Redesigning a nanobody against an anti-sigma factor antagonist

Our target was an anti-sigma factor antagonist from Acidimicrobiia, possibly a single domain of it: MTQPEDLLTIETSDHGLRAVGEIDAHTAPTLAAAIDAAAPTVRLDLSGVEFVDSSGLRVLIDAHQRLQEAGGSLTLATPSAAVRRLLEISGVDDYLVVEA

The starting nanobody, numbered sequentially along its chain like the target, was: QVQLVESGGGSVQAGGSLRLSCAASGNVDSILVMGWFRQAPGKEREGVAALLPEFGITYYADSVKGRFTVSLDNAKNTVYLQMNSLKPEDTALYYCAAITLEAEGTPRSPEAYKYWGQGTQVTVSA

Co-folded model of the target and the binder:
Amino acid sequence: MTQPEDLLTIETSDHGLRAVGEIDAHTAPTLAAAIDAAAPTVRLDLSGVEFVDSSGLRVLIDAHQRLQEAGGSLTLATPSAAVRRLLEISGVDDYLVVEA
Amino acid sequence: QVQLVESGGGSVQAGGSLRLSCAASGNVDSILVMGWFRQAPGKEREGVAALLPEFGITYYADSVKGRFTVSLDNAKNTVYLQMNSLKPEDTALYYCAAITLEAEGTPRSPEAYKYWGQGTQVTVSA
Repeated sequence: MTQPEDLLTIETSDHGLRAVGEIDAHTAPTLAAAIDAAAPTVRLDLSGVEFVDSSGLRVLIDAHQRLQEAGGSLTLATPSAAVRRLLEISGVDDYLVVEA
Repeated sequence: QVQLVESGGGSVQAGGSLRLSCAASGNVDSILVMGWFRQAPGKEREGVAALLPEFGITYYADSVKGRFTVSLDNAKNTVYLQMNSLKPEDTALYYCAAITLEAEGTPRSPEAYKYWGQGTQVTVSA
């Protein structure tokens, strides 16, 4: 049932990017591309993310590393319950940069 | 379903080394975190180290940092705990455990781990 880009929307604003919907293996490339297009300093609002799996975690970890190597940053804002749960069970909330 | 089998426990003198192994089988692709826990007599089970196999990210309890190292052999679906500079207070039953994507909690908490091995005894004499 899941189709690429059917379930994920990336919104752009003066405050950065906002992901809305589901992040899985089919939609993860869309998120990765949006982050790269907004590099090198990216704020990503995750409040609208209803589902995320290890493919989403891969995108976030890889983007964090790439942006840091380029002298920029990836900052995660307002993680939804689904995102918070994944960050917590994986323990990467100390590894990634999450706004207070 | 995931099965975990530990090996490598034993007795050593203080200052010695041991390497524990945890072989995973079954639905290994569902594993998000592999963790090592230990339980000394009369104490609660405590987290020792953890590894995210897909990402190579590791975590260590403060009491073992610099002495213990977690590593992965992907070809064998086996996680190792290299324990160096062992102290008598490291004496415990050591468990391997796994978190899958459907879990809640943190990798430091045993409640987050759905799958557990049988445990392997490590004894360190003064």

Every structure and outcome here was a computer prediction, and none was a laboratory result.

We began with Ile99Tyr, in the binder's CDR3, which was predicted to reduce affinity sharply. Ile99 had only grazed the target's Ile89, and with tyrosine there the binder had no reliable placement. The larger ring may have been hard to accommodate in these surroundings. The starting design remained the template, meaning the best design so far, on which each variant was built.

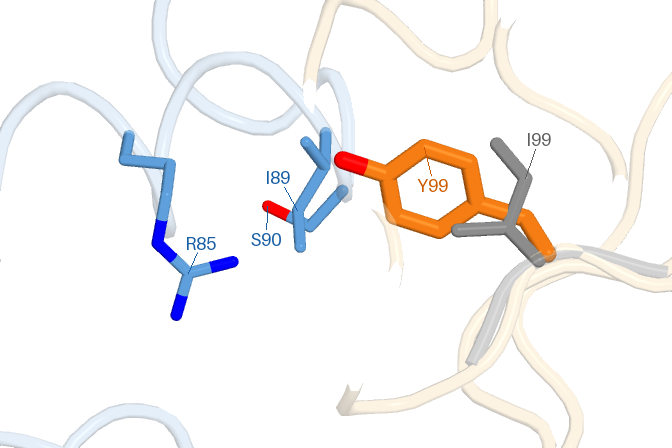
Ile99Tyr laid onto the template's pose near the target's Arg85, Ile89 and Ser90, with the old side chain gray, the new one orange and target residues blue. Throughout, dashed lines are the polar contacts of just the one model drawn; the text counts only contacts that most of the models share.

For Leu52Ile + Arg108Val, the prediction suggested much poorer binding. Leu52, in CDR2, had rested against the target's Ser90, while Arg108, in CDR3, had formed a salt bridge with its Asp94. Valine cannot make that bridge, and isoleucine branches closer to the backbone than leucine. No dependable pose emerged, and either swap could have been responsible.

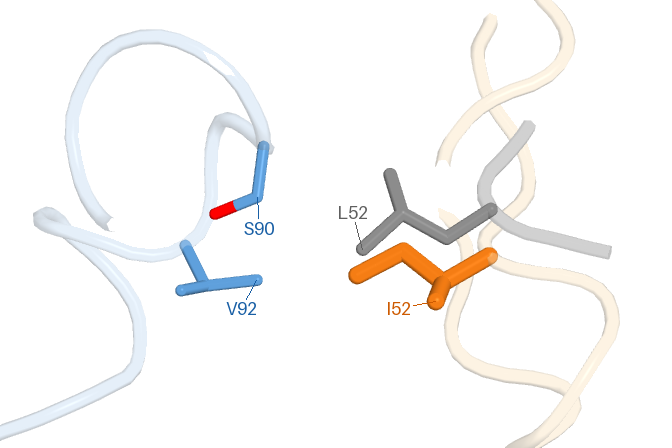
Leu52Ile beside the target's Ser90 and Val92.

The binder bearing Leu32Ile was expected to stick far less well than the template. Leu32, in CDR1, had packed against Ile89 and Ser90 on a target helix. Merely moving a methyl branch left the docking uncertain, which suggested that shape mattered here as well as hydrophobicity.

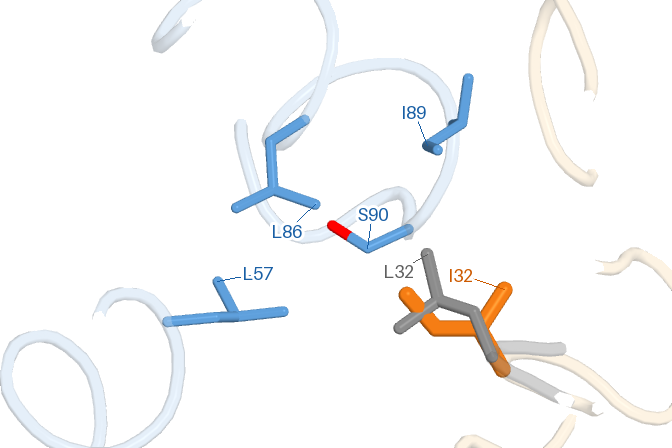
Leu32Ile with the target's Leu57, Leu86, Ile89 and Ser90.

Leu32Asn probably made a much worse binder too, according to the prediction. Asparagine roughly keeps leucine's outline, but offers a polar amide to the target's greasy Ile89, and again no convincing complex formed. Together, these two variants implied that the position needed both leucine's shape and its nonpolar character.

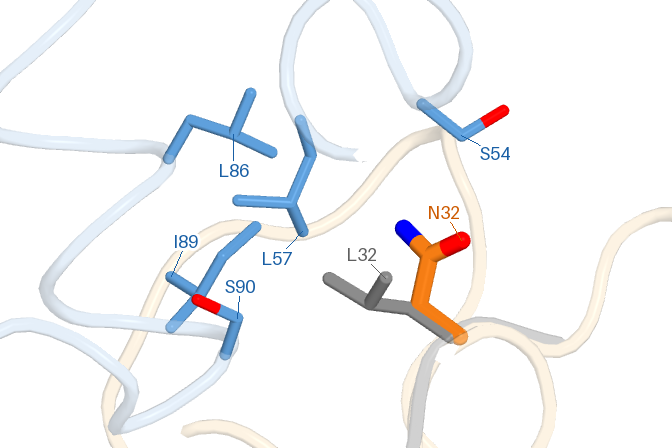
Leu32Asn laid onto the template's pose near the target's Ser54, Leu57, Leu86, Ile89 and Ser90.

With Tyr59Gly, computed affinity fell below the template's. This CDR2 tyrosine had hydrogen-bonded to the target backbone at Ser90, Gly91 and Val92, where a helix gives way to a loop, and had lain against Gly91. A target glycine leaves backbone exposed, which suits a flat ring with a hydroxyl. Without its side chain, binder position 59 kept no steady contact, and the binder's Leu101 also came away from the target's Ser54.

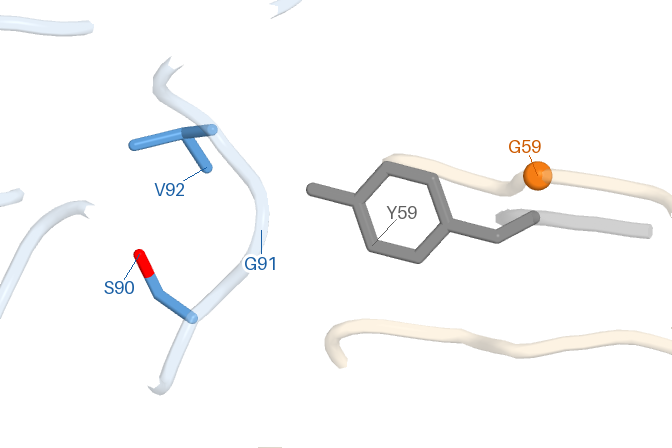
Tyr59Gly beside the target's Ser90, Gly91 and Val92.

Phe55Glu + Tyr59Val was labelled strongly affinity-reducing in the prediction. Phe55, in CDR2, had covered Leu57, Arg58 and Ile61 on another target helix. Glutamate might in principle pair with the arginine, but it is a poor partner for the two hydrophobic residues, and valine cannot supply Tyr59's hydrogen bonds. The binder found no settled position, and the two effects could not be separated.

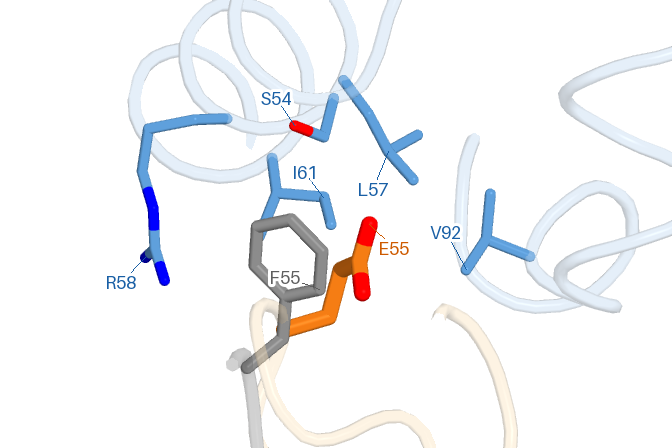
Phe55Glu laid onto the template's pose near the target's Ser54, Leu57, Arg58, Ile61 and Val92.

Modelling Tyr59Ile + Ile99Thr pointed to far weaker binding. The first swap again removed the hydroxyl that engaged the target's backbone, and the second put a smaller, more polar residue near its Ile89. No trustworthy pose resulted. That was consistent with a need for Tyr59, although the threonine might have contributed.

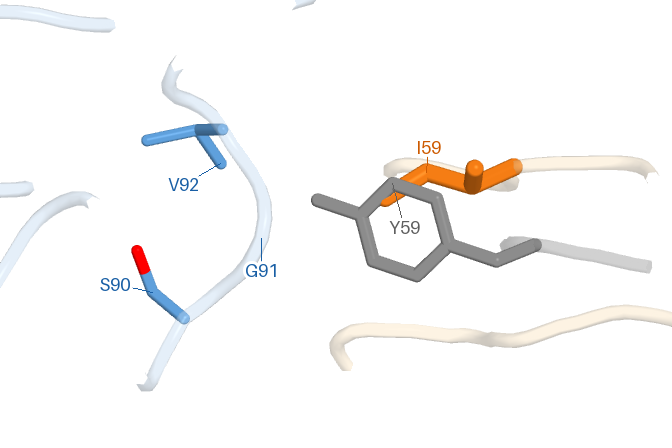
Tyr59Ile beside the target's Ser90, Gly91 and Val92.

The nanobody carrying Ile99Gly + Leu101Gly was predicted to hold the target much less tightly. Leu101 had packed against the target's Ser54 and made a backbone hydrogen bond to its Arg85, while Ile99 had brushed Ile89. Two glycines stripped away those side chains and probably made CDR3 floppier, which could explain why the complex was left undefined.

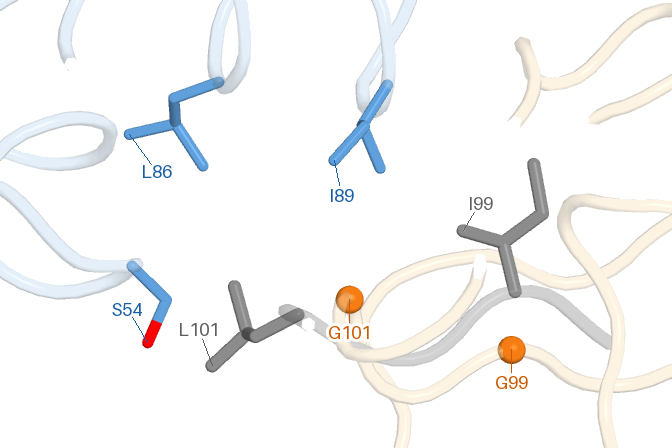
Ile99Gly and Leu101Gly near the target's Ser54, Leu86 and Ile89.

Ile31Leu + Leu101Met came out as a likely better binder in the prediction. Position 31, in CDR1, had no steady target contact before or after. Met101 kept the backbone bond to Arg85 and the packing on Ser54, and also reached the target's Asp53 and Leu86. Its long, flexible side chain plausibly fitted between the two helices, though neither swap was tried alone. Both went into the new template.

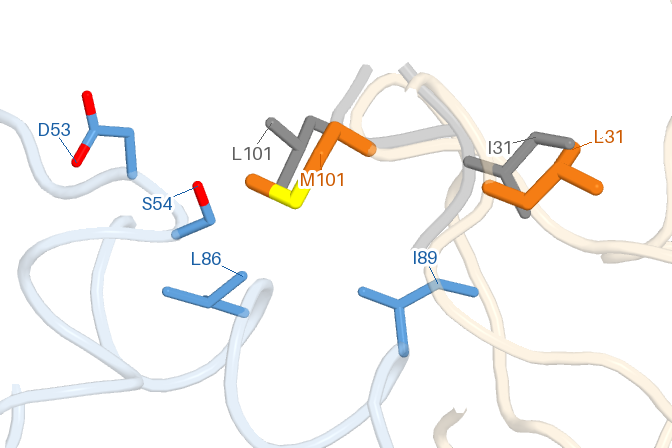
Ile31Leu and Leu101Met, with the target's Asp53, Ser54, Leu86 and Ile89.

With Phe55Leu, predicted affinity dropped far below the template's. Leucine still touched the target's Leu57 and Arg58 but no longer reached Ile61. The binder's Glu54 traded its salt bridge with Arg58 for a hydrogen bond to the target's Ser54, the binder's Val33 left Ser90, and its Ile57 left Tyr95. Hydrophobicity alone was apparently not enough, and the broad ring may have helped seat the neighboring residues.

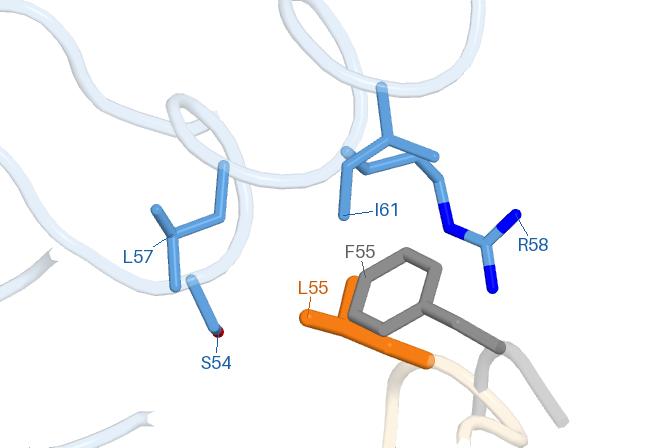
Phe55Leu against the target's Ser54, Leu57, Arg58 and Ile61.

The prediction classed Pro53Leu as affinity-enhancing. Neither residue at this CDR2 position touched the target steadily. Elsewhere, the binder's Val33 lost its packing on Ser90, and Tyr59 lost its hydrogen bond to the target's Val92. The contacts did not explain the gain, though removing a proline might have let the loop relax. Leu53 joined the template.

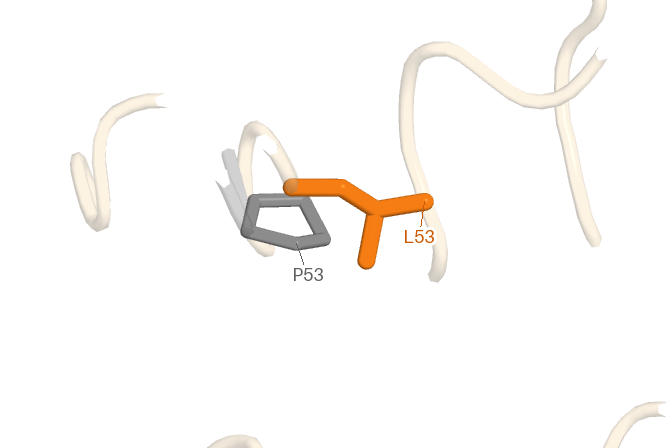
Pro53Leu, with no target residue close enough to be drawn.

Calculations on Ile57Glu + Glu102Phe indicated much poorer binding. The binder's Ile57, in CDR2, had packed against the target's Ile61 and Tyr95, an unwelcoming place for a charge. Glu102, in CDR3, had only skimmed the target's Arg85, but phenylalanine removed any electrostatic attraction to it. The docking became unreliable, and neither swap could be singled out.

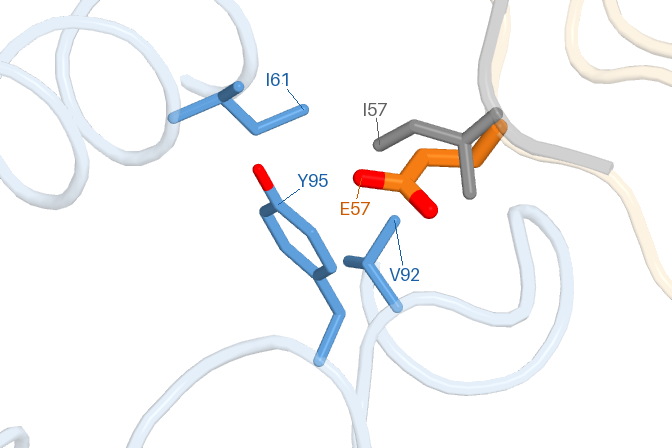
Ile57Glu laid onto the template's pose near the target's Ile61, Val92 and Tyr95.

The binder with Thr106Asp was expected to cling far more weakly than the template. Both residues at this CDR3 position made only glancing contact with the target's Glu88 and Ile89, and the binder's Val33 regained Ser90. The contacts therefore said little, but a negative charge next to Glu88 may have been repelled.

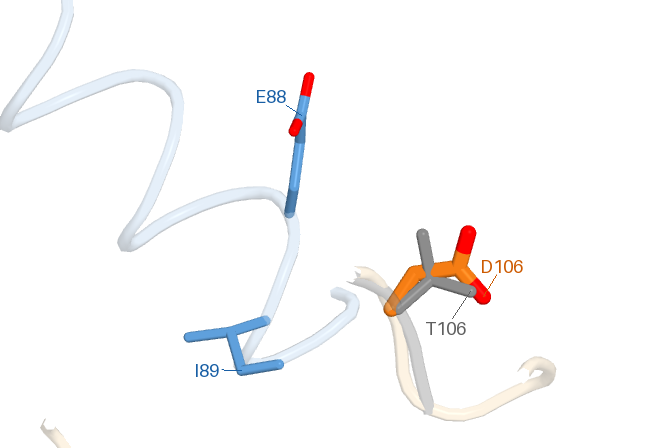
Thr106Asp beside the target's Glu88 and Ile89.

Ile57Leu + Ile99Tyr was predicted to give a better binder. The binder's Leu57 kept the target's Tyr95 but let go of Ile61. Ile99 had by now been packing on the target's Ile89, and Tyr99 kept that packing while adding a hydrogen bond to the same residue's backbone. The binder's Glu102 gained a backbone bond to Arg85, while its Leu32 lost Ser90, Ala103 lost Ile89 and Glu104 lost Arg85.

You will recall that Ile99Tyr alone had fared very badly in the starting design. Its effect therefore seemed to depend on its surroundings, whether Leu57 or the swaps adopted in between. Both swaps were carried forward, with the credit unresolved.

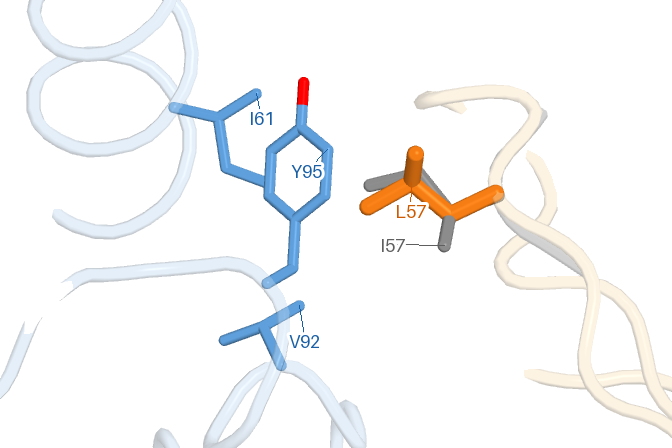
Ile57Leu near the target's Ile61, Val92 and Tyr95.

With Leu32Pro + Tyr99Leu, modelled affinity decreased steeply. Both original binder residues had packed against the target's Ile89. Proline shortened one side chain and constrained the CDR1 backbone, while leucine could not make Tyr99's hydrogen bond. No credible pose remained, perhaps because the grip on Ile89 was disturbed from two sides at once.

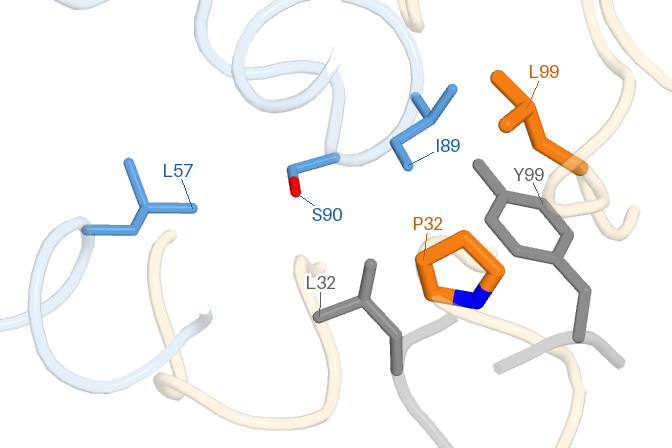
Leu32Pro and Tyr99Leu, with the target's Leu57, Ile89 and Ser90.

Phe55Asn + Pro107Lys was rated as greatly reducing predicted affinity. Asparagine put a small polar group where the ring had covered the target's Leu57, Arg58 and Ile61. Lysine replaced a compact, rigid CDR3 residue that had sat against the target's Ser90 and Gly91. The binder could not be placed with any certainty, and either change might have accounted for that.

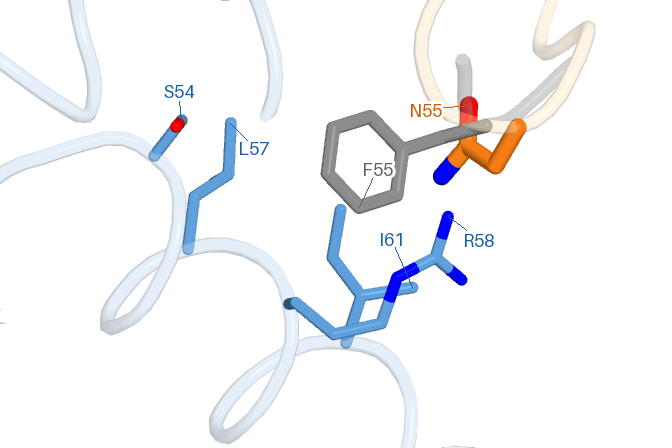
Phe55Asn laid onto the template's pose near the target's Ser54, Leu57, Arg58 and Ile61.

The best design overall thus carried Ile31Leu + Pro53Leu + Ile57Leu + Ile99Tyr + Leu101Met. It was predicted to bind far better than the starting nanobody, with a confidently modelled interface.

Its sequence was: QVQLVESGGGSVQAGGSLRLSCAASGNVDSLLVMGWFRQAPGKEREGVAALLLEFGLTYYADSVKGRFTVSLDNAKNTVYLQMNSLKPEDTALYYCAAYTMEAEGTPRSPEAYKYWGQGTQVTVSA

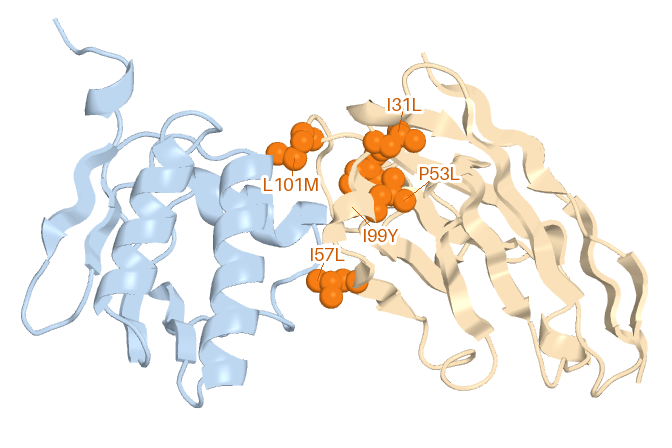
The final complex, with the target pale blue, the binder pale orange and the side chains that differ from the start as orange spheres.

So what did this target want? Around its Ile89, Ser90 and Gly91, the predictions favored close packing and hydrogen bonds to the backbone. The binder supplied these with leucines at 32 and 52, Pro107, the backbone of Gly105, and tyrosines at 59 and 99, the latter favored only in the later context. Over the target's Leu57, Arg58 and Ile61, they favored the binder's aromatic Phe55, with Glu54 alongside to pair with the arginine. The best design also offered a nonpolar residue at 57 to the target's Tyr95, a flexible Met101 to its Asp53, Ser54 and Leu86, and CDR3 backbone to its Arg85. Away from the contacts, leucine was favored over proline at 53.

The predictions argued against reshaping Leu32 or making it polar, shrinking Phe55, removing Tyr59, and placing an acid at 106 beside the target's Glu88. On the less certain evidence of paired swaps, they also discouraged a charge at 57 or 107 and glycines at 99 and 101.